Scientist: How does a nanobody grip a site where small hydrophobic patches lie among charges of both signs and exposed backbone? The target is a pyridoxamine 5'-phosphate oxidase N-terminal domain-containing protein from Microbacteriaceae.

Target sequence: MTTADFSTLATETYVSVTTFRKSGEPVSTPVWVVAEGDRLLVTTAPSSGKVKRVRHTPRVEVTPCDMRGNISDGAVALPATAAIRDDEATLDAMDAALKKKYGAKYTAIRLAQKVRGTAGQSVALEIRL

Starting nanobody: EVQLVESGGGLVQAGGSLRLFCAASGFLGKYSRLAWLRQAPGKRREWVALIGSFGKTYYAKSVKDRFTISRDNAKNTVSLQMNSLKPEDTAIYFCAKISGDIGSEYDSWGQGTQVTVSS

Here is the predicted structure of the unmutated complex.
């Protein structure tokens, strides 16, 4: 039996975050993830479907995945609770953690957003197991 | 390219049961998820149930504990066992596919099968 936990999710390059429509229909998206204290943080646009769904349904599931979002045989979806954070302290902590974990790839994405004039605000999806 | 064909619909009295089948022709892909949706007259198509590539299932609240989705990868089929049927379950039922484990975008649909539940 394979079980993922906080440490395992925190070290994954990608995790699949499943959010739910009001009907209960699951919607899954591969994301980068970082640990900060006892929470996981995911950067996302404030207008994203994930944010809209979490606002009405904070229940989520988190599963390790590859960069395309494909889930390996035996991977287990972990139940979790999500909240949206936009306070400066959380966003700064998330930015620092993302730079540490993903390095130049994260920095390059931020630069490309700035160069294209699409550098938007981000919010943090705060996930607690 | 995958084609989906639903069968098993019909007329049943309230409280009865039906089992729907969806046969897929062609390659489904290792990570495909399969779903049932339904559309009642004058209403929007609504999601009913979904099953993942390795068997995880999800249900709409209105059908949870009454309906069971199953898949048989060897036969390339998905089924929906519907128990304790209510007149509100009357609809055209559609089988649909999502490629991979990302999102909820349905990329293949069947033509539908009619389920009618009489009171």
């Amino acid at each position: 039996m394979t079980t993922a936990d906080f440490s395992t999710l925190a070290t994954e390059t990608y995790v699949s975050v499943t959010t739910f429509r009001k009907s209960g229909e699951p919607v899954s998206t591969p994301v980068w993830v970082v640990a900060e204290g006892d929470r996981l943080l995911v950067t996302t646009a404030p207008s994203s479907g994930k944010v809209k769904r979490v606002r009405h349904t904070p229940r989520v599931e988190v599963t390790p995945c590859d960069m395309r979002g494909n889930i390996s045989d035996g991977a287990v979806a972990l139940p979790a609770t999500a909240a949206i954070r936009d306070d400066e302290a959380t966003l700064d902590a998330m930015d620092a953690a993302l730079k540490k974990k993903y390095g130049a790839k994260y920095t390059a994405i931020r630069l490309a957003q700035k160069v294209r004039g699409t550098a938007g605000q981000s919010v943090a999806l705060e996930i607690r197991l | 390219e995958v084609q989906l064909v639903e069968s098993g619909g019909g007329l049943v009295q309230a409280g009865g049961s039906l089992r729907l089948f969806c046969a897929a022709s062609g390659f489904l892909g290792k990570y495909s998820r399969l779903a049932w949706l339904r559309q009642a007259p004058g209403k929007r198509r609504e999601w009913v149930a979904l099953i993942g590539s390795f068997g995880k299932t999800y249900y709409a609240k209105s059908v949870k504990d009454r309906f069971t989705i199953s898949r048989d990868n060897a036969k390339n089929t998905v089924s929906l066992q519907m128990n304790s049927l209510k007149p509100e379950d009357t609809a055209i039922y559609f089988c649909a596919k999502i490629s991979g484990d990302i999102g909820s975008e349905y990329d293949s649909w069947g033509q539908g099968t009619q389920v009618t539940v009489s009171s």

Colleague: Every structure and outcome here is computed, with nothing measured in a lab.

Scientist: What do the binder substitutions F54Y and D101M do to complex formation?

Colleague: It is predicted to be strongly disfavoured. In CDR2, F54 rests against target S72 and D73, while D101 in CDR3 has no steady partner. The variant cannot be placed reliably, so neither substitution can be singled out.

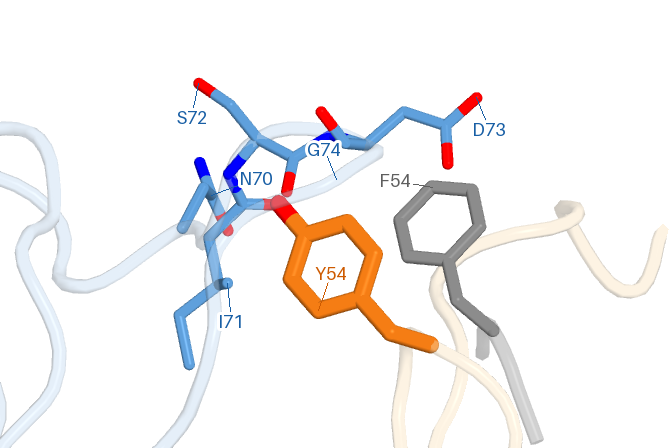
F54Y overlaid on the earlier pose near target S72 and D73, with the old side chain gray, the new one orange and target residues blue. In every panel, a dashed line is a polar contact in that particular model; the description keeps to bonds found in a majority of the models.

Scientist: Do I98R, D101N and S104E weaken the interaction?

Colleague: Yes, severely, in the prediction. Of these CDR3 residues, only S104 has steady contacts, hydrogen bonding to target R21 and touching V27. Glutamate might seem to suit that arginine, but no dependable pose emerges to explain the loss.

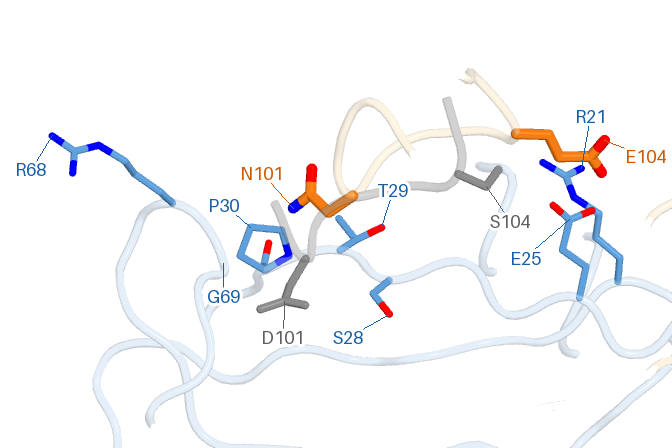
D101N and S104E overlaid on the earlier pose near target R21, E25 and G69.

Scientist: True or false: D101E with Y106L boosts affinity.

Colleague: False; predicted affinity drops sharply, and the pose becomes uncertain. Leucine cannot make the hydrogen bond from CDR3's Y106 to target E25, which may contribute.

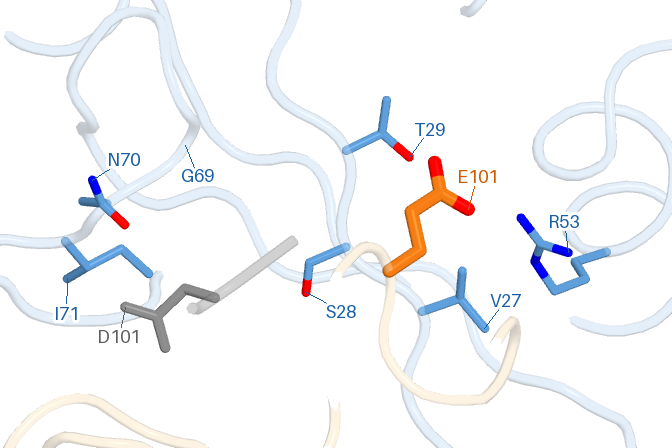
D101E overlaid on the earlier pose near target G69, N70 and I71.

Scientist: Would switching to S53G with I102L improve our hit?

Colleague: No, a large setback is predicted, with no reliable pose. S53 in CDR2 has no steady contact, whereas I102 in CDR3 nestles against target P30, R68 and G69. Leucine's different branching might fit poorly, or glycine might loosen CDR2.

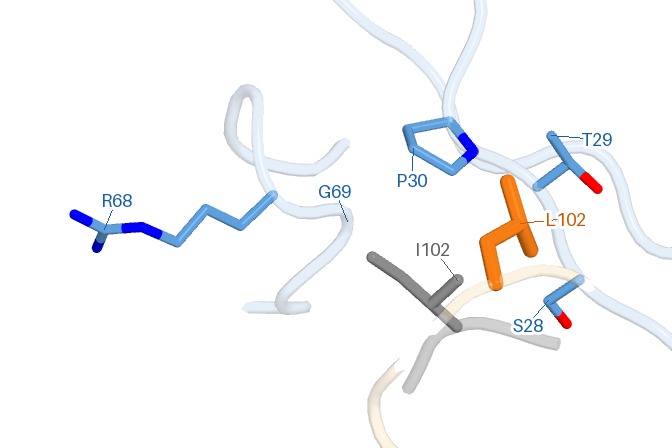
I102L overlaid on the earlier pose near target P30, R68 and G69.

Scientist: Would D101N with S104R be preferred over the current lead?

Colleague: No, the lead is predicted to bind far better. Arginine replaces a small hydrogen-bonding partner of target R21 with a bulky like charge. Repulsion is plausible, though the variant's placement is too uncertain to show it.

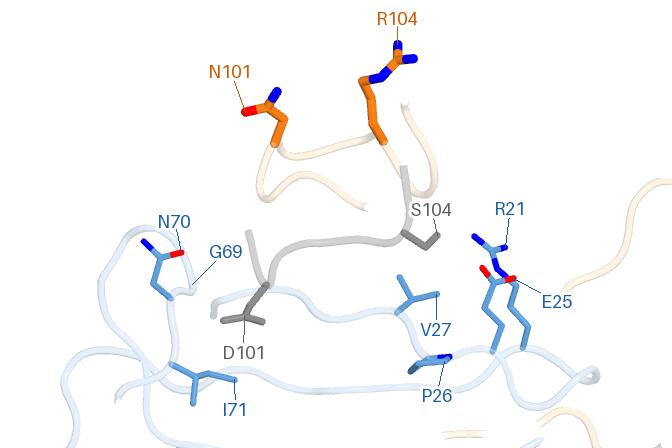
S104R and D101N overlaid on the earlier pose near target R21, V27 and N70.

Scientist: Tell me if Y31M with D101N compromises binding.

Colleague: No, predicted binding is intact. In CDR1, methionine keeps tyrosine's contact with target N70 and adds I71, while binder position 101 stays unengaged. D101N alone therefore seems unlikely to explain the earlier losses. The starting design remains the current lead.

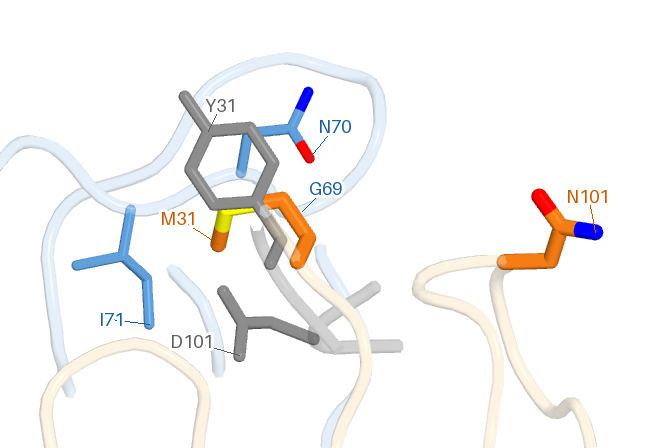
Y31M and D101N beside target G69, N70 and I71.

Scientist: Predict the effect of L50W, K56W and G100S on complex formation.

Colleague: It is expected to be heavily disfavoured. In CDR2, L50 sits against target P26 and K56 forms a salt bridge with target E61; CDR3's G100 grazes target N70. The tryptophans add bulk and remove a charge, but without a trustworthy pose these are only possible causes.

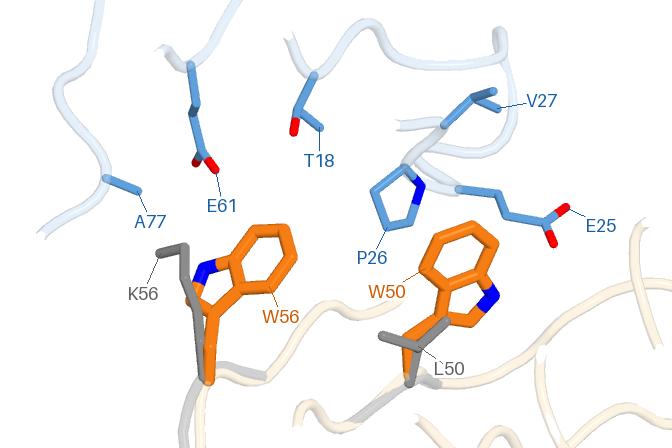
K56W and L50W overlaid on the earlier pose near target P26 and E61.

Scientist: Do G52T and K56R weaken the interaction?

Colleague: No, the modelled interaction tightens greatly, and this becomes the current lead. R56 keeps the salt bridge to target E61, despite lying near the target's positive R59. Binder Y58 gains packing against E61, and binder F54 trades target D73 for A75. Position 52 has no steady contact before or after, but threonine could shape CDR2, so either substitution may be responsible.

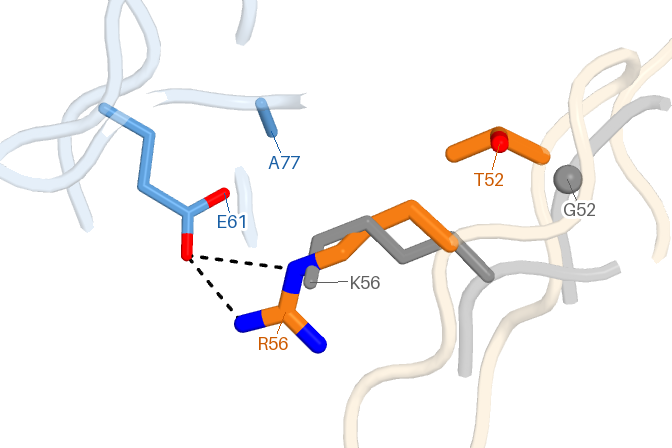
K56R and G52T with target E61 and A77.

Scientist: True or false: adding I98R and S104E raises affinity.

Colleague: False; predicted affinity stays level, so neither is kept. Previously unengaged, position 98 now pairs with target E25 and bonds to P26's backbone, but approaches the like-charged R21. Where serine hydrogen bonds to R21, E104 forms salt bridges with target R21 and R53. Repulsion or the cost of burying charges may offset these gains. The pair fares much better than in round two, though both the lead and position 101 differ.

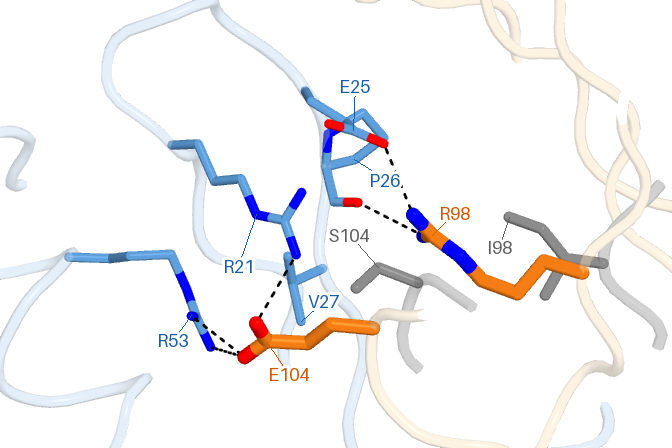
S104E and I98R beside target R21, E25, P26 and R53.

Scientist: Would swapping the lead for the Y31W, G103R variant be an improvement?

Colleague: No, it is predicted to be a lateral change. W31 adds target I71 to the N70 contact. In CDR3, however, R103 loses glycine's backbone hydrogen bond with target S28, and S104 loses its bond to target R21. These effects may cancel, and the lead stands.

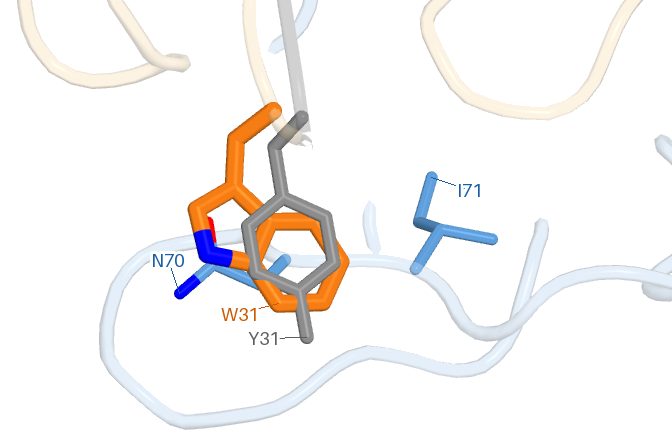
Y31W beside target N70 and I71.

Scientist: Would a variant with S53G, D101I and Y106F be preferred?

Colleague: No, the lead is expected to bind much better. Its S53 only brushes the target, but D101 now lies against target N70 and I71 and hydrogen bonds to I71's backbone. Isoleucine's side chain cannot do that, and phenylalanine lacks the hydroxyl for target E25. Either loss could matter, as no convincing pose remains.

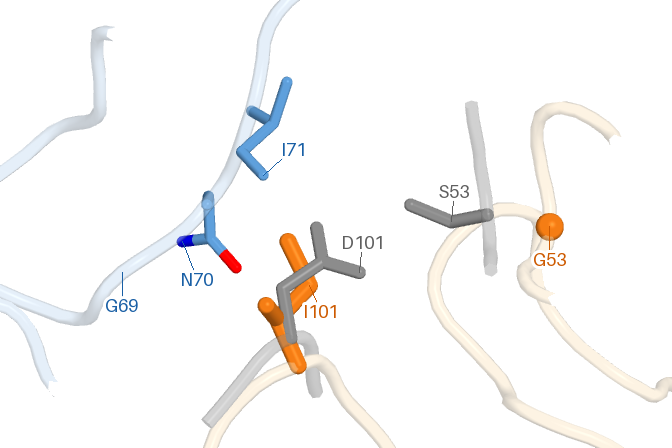
D101I and S53G with target G69, N70 and I71.

Scientist: Tell me whether I98N, I102N and S104E compromise binding.

Colleague: They don't; they are predicted to strengthen it, and all three join the current lead. E104 bonds to target R21 through backbone, touches V27 and forms a salt bridge with R53. N102 keeps target P30 but gives up G69, and position 98 stays unengaged. Charge pairing may help, although no round isolates S104E.

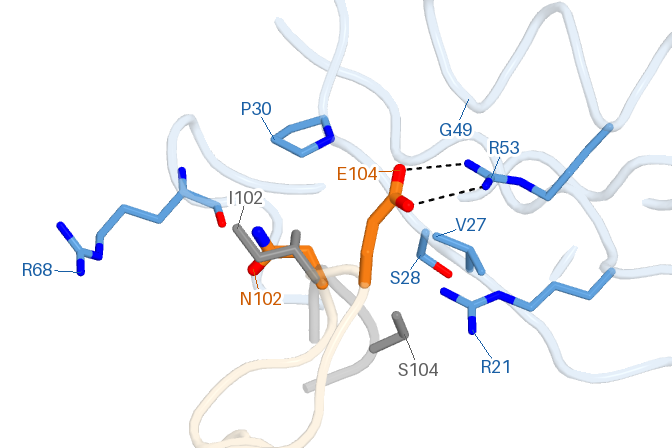
I102N and S104E beside target R21, V27, P30 and R53.

Scientist: How do S53R and Y106A affect complex formation?

Colleague: It is predicted to be strongly disfavoured, with no settled pose. Alanine removes the ring and hydroxyl that engage target E25, while arginine may crowd target I71 and D73, which S53 just skims. Each Y106 replacement has accompanied a large loss, though always with other substitutions.

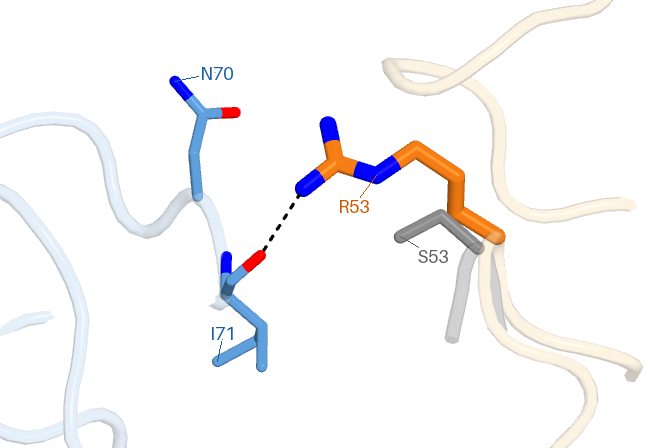
S53R with target N70 and I71.

Scientist: Do Y31F and R56H weaken the interaction?

Colleague: Yes, the computed interaction is weaker. F31 still meets target N70, but H56 only grazes target E61 and A77, losing the salt bridge. CDR3's hydrogen bonds to the backbone of target I71 and S28 also disappear. The shorter, mostly neutral histidine is the likelier cause.

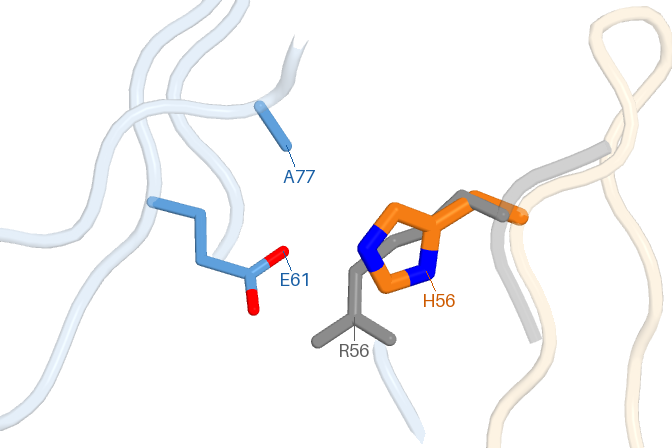
R56H beside target E61 and A77.

Scientist: True or false: F54Y with Y58I boosts affinity.

Colleague: False; predicted affinity falls steeply. Either ring at 54 touches target I71. But CDR2's Y58 lies against target F20, P26 and E61 and hydrogen bonds to E61, whereas isoleucine retains only P26. Binder D101 also loses its hold on I71. The contacts point toward Y58I, although F54Y features in the first round's loss too.

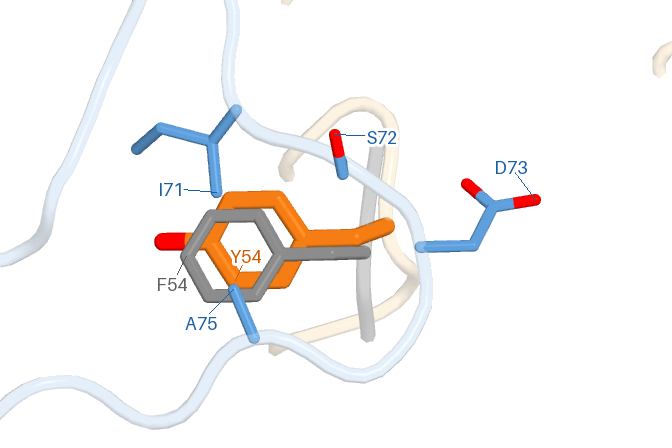
F54Y beside target I71, S72, D73 and A75.

Scientist: Would moving to Y58K with D101G improve our hit?

Colleague: No, the prediction is a major setback, without a credible pose. Lysine might pair with target E61, but offers no ring for F20 and P26. Glycine also removes the side chain that bonds to target I71, so both could contribute.

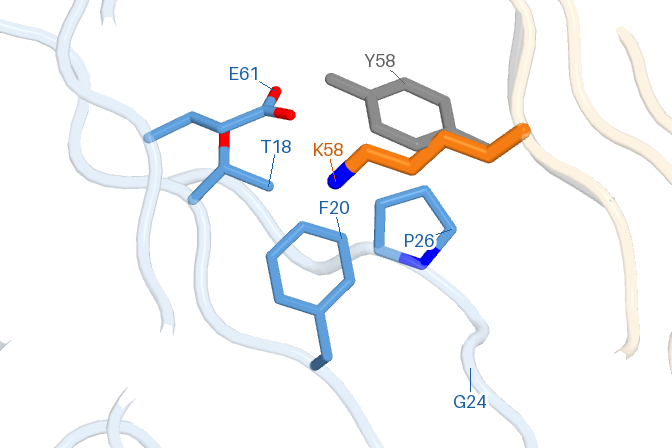
Y58K overlaid on the earlier pose near target F20, P26 and E61.

Scientist: Would D101N with E104D be preferred over the lead?

Colleague: No; neither design is predicted to bind better. N101 lets go of target I71 and only brushes R68, and binder N102 loses target P30. The shorter D104 keeps target V27 and forms its salt bridge with R21 instead of R53. The contacts don't fully explain why so little changes.

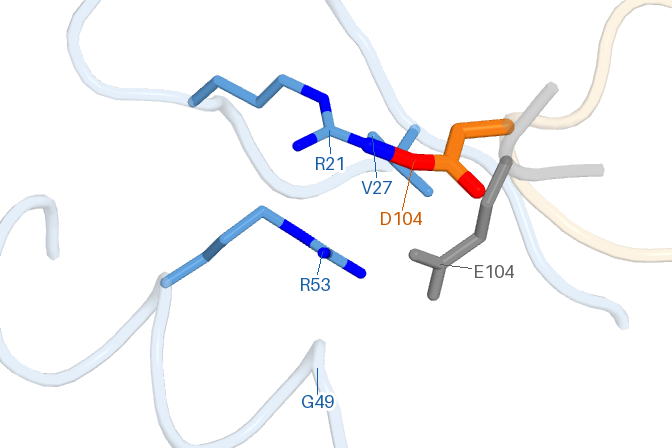
E104D beside target R21, V27 and R53.

Scientist: Which design comes out best overall?

Colleague: The one carrying G52T, K56R, I98N, I102N and S104E. Its interface is confidently modelled, and it is predicted to bind far better than the start.

Final sequence: EVQLVESGGGLVQAGGSLRLFCAASGFLGKYSRLAWLRQAPGKRREWVALITSFGRTYYAKSVKDRFTISRDNAKNTVSLQMNSLKPEDTAIYFCAKNSGDNGEEYDSWGQGTQVTVSS

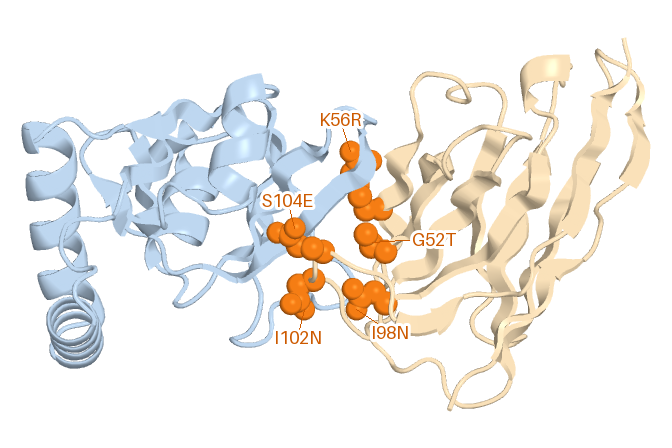
The final complex, with the target pale blue, the binder pale orange and side chains that differ from the start as orange spheres.

Scientist: So what does this target want from a binder?

Colleague: The predictions favor a hydrophobic cover for target P26, made by binder L50, Y58 and framework W47. Beside it, target E61 is best served by tyrosine at 58 and a long positive side chain at 56, with arginine, alongside T52, doing best.

In CDR3, they favor keeping Y106 for target E25. An acid at 104, facing target R21 and R53, suits the design with N98 and N102, though it brings no gain in the other combinations. Aspartate or asparagine works at 101, and G103 pairs with target S28's backbone. In CDR1, position 31 appears tolerant of different large side chains.

They argue against replacing either tyrosine at 58 or 106, removing the charge at 56, or putting arginine at 104. Each warning is an inference, because the substitutions always come in groups.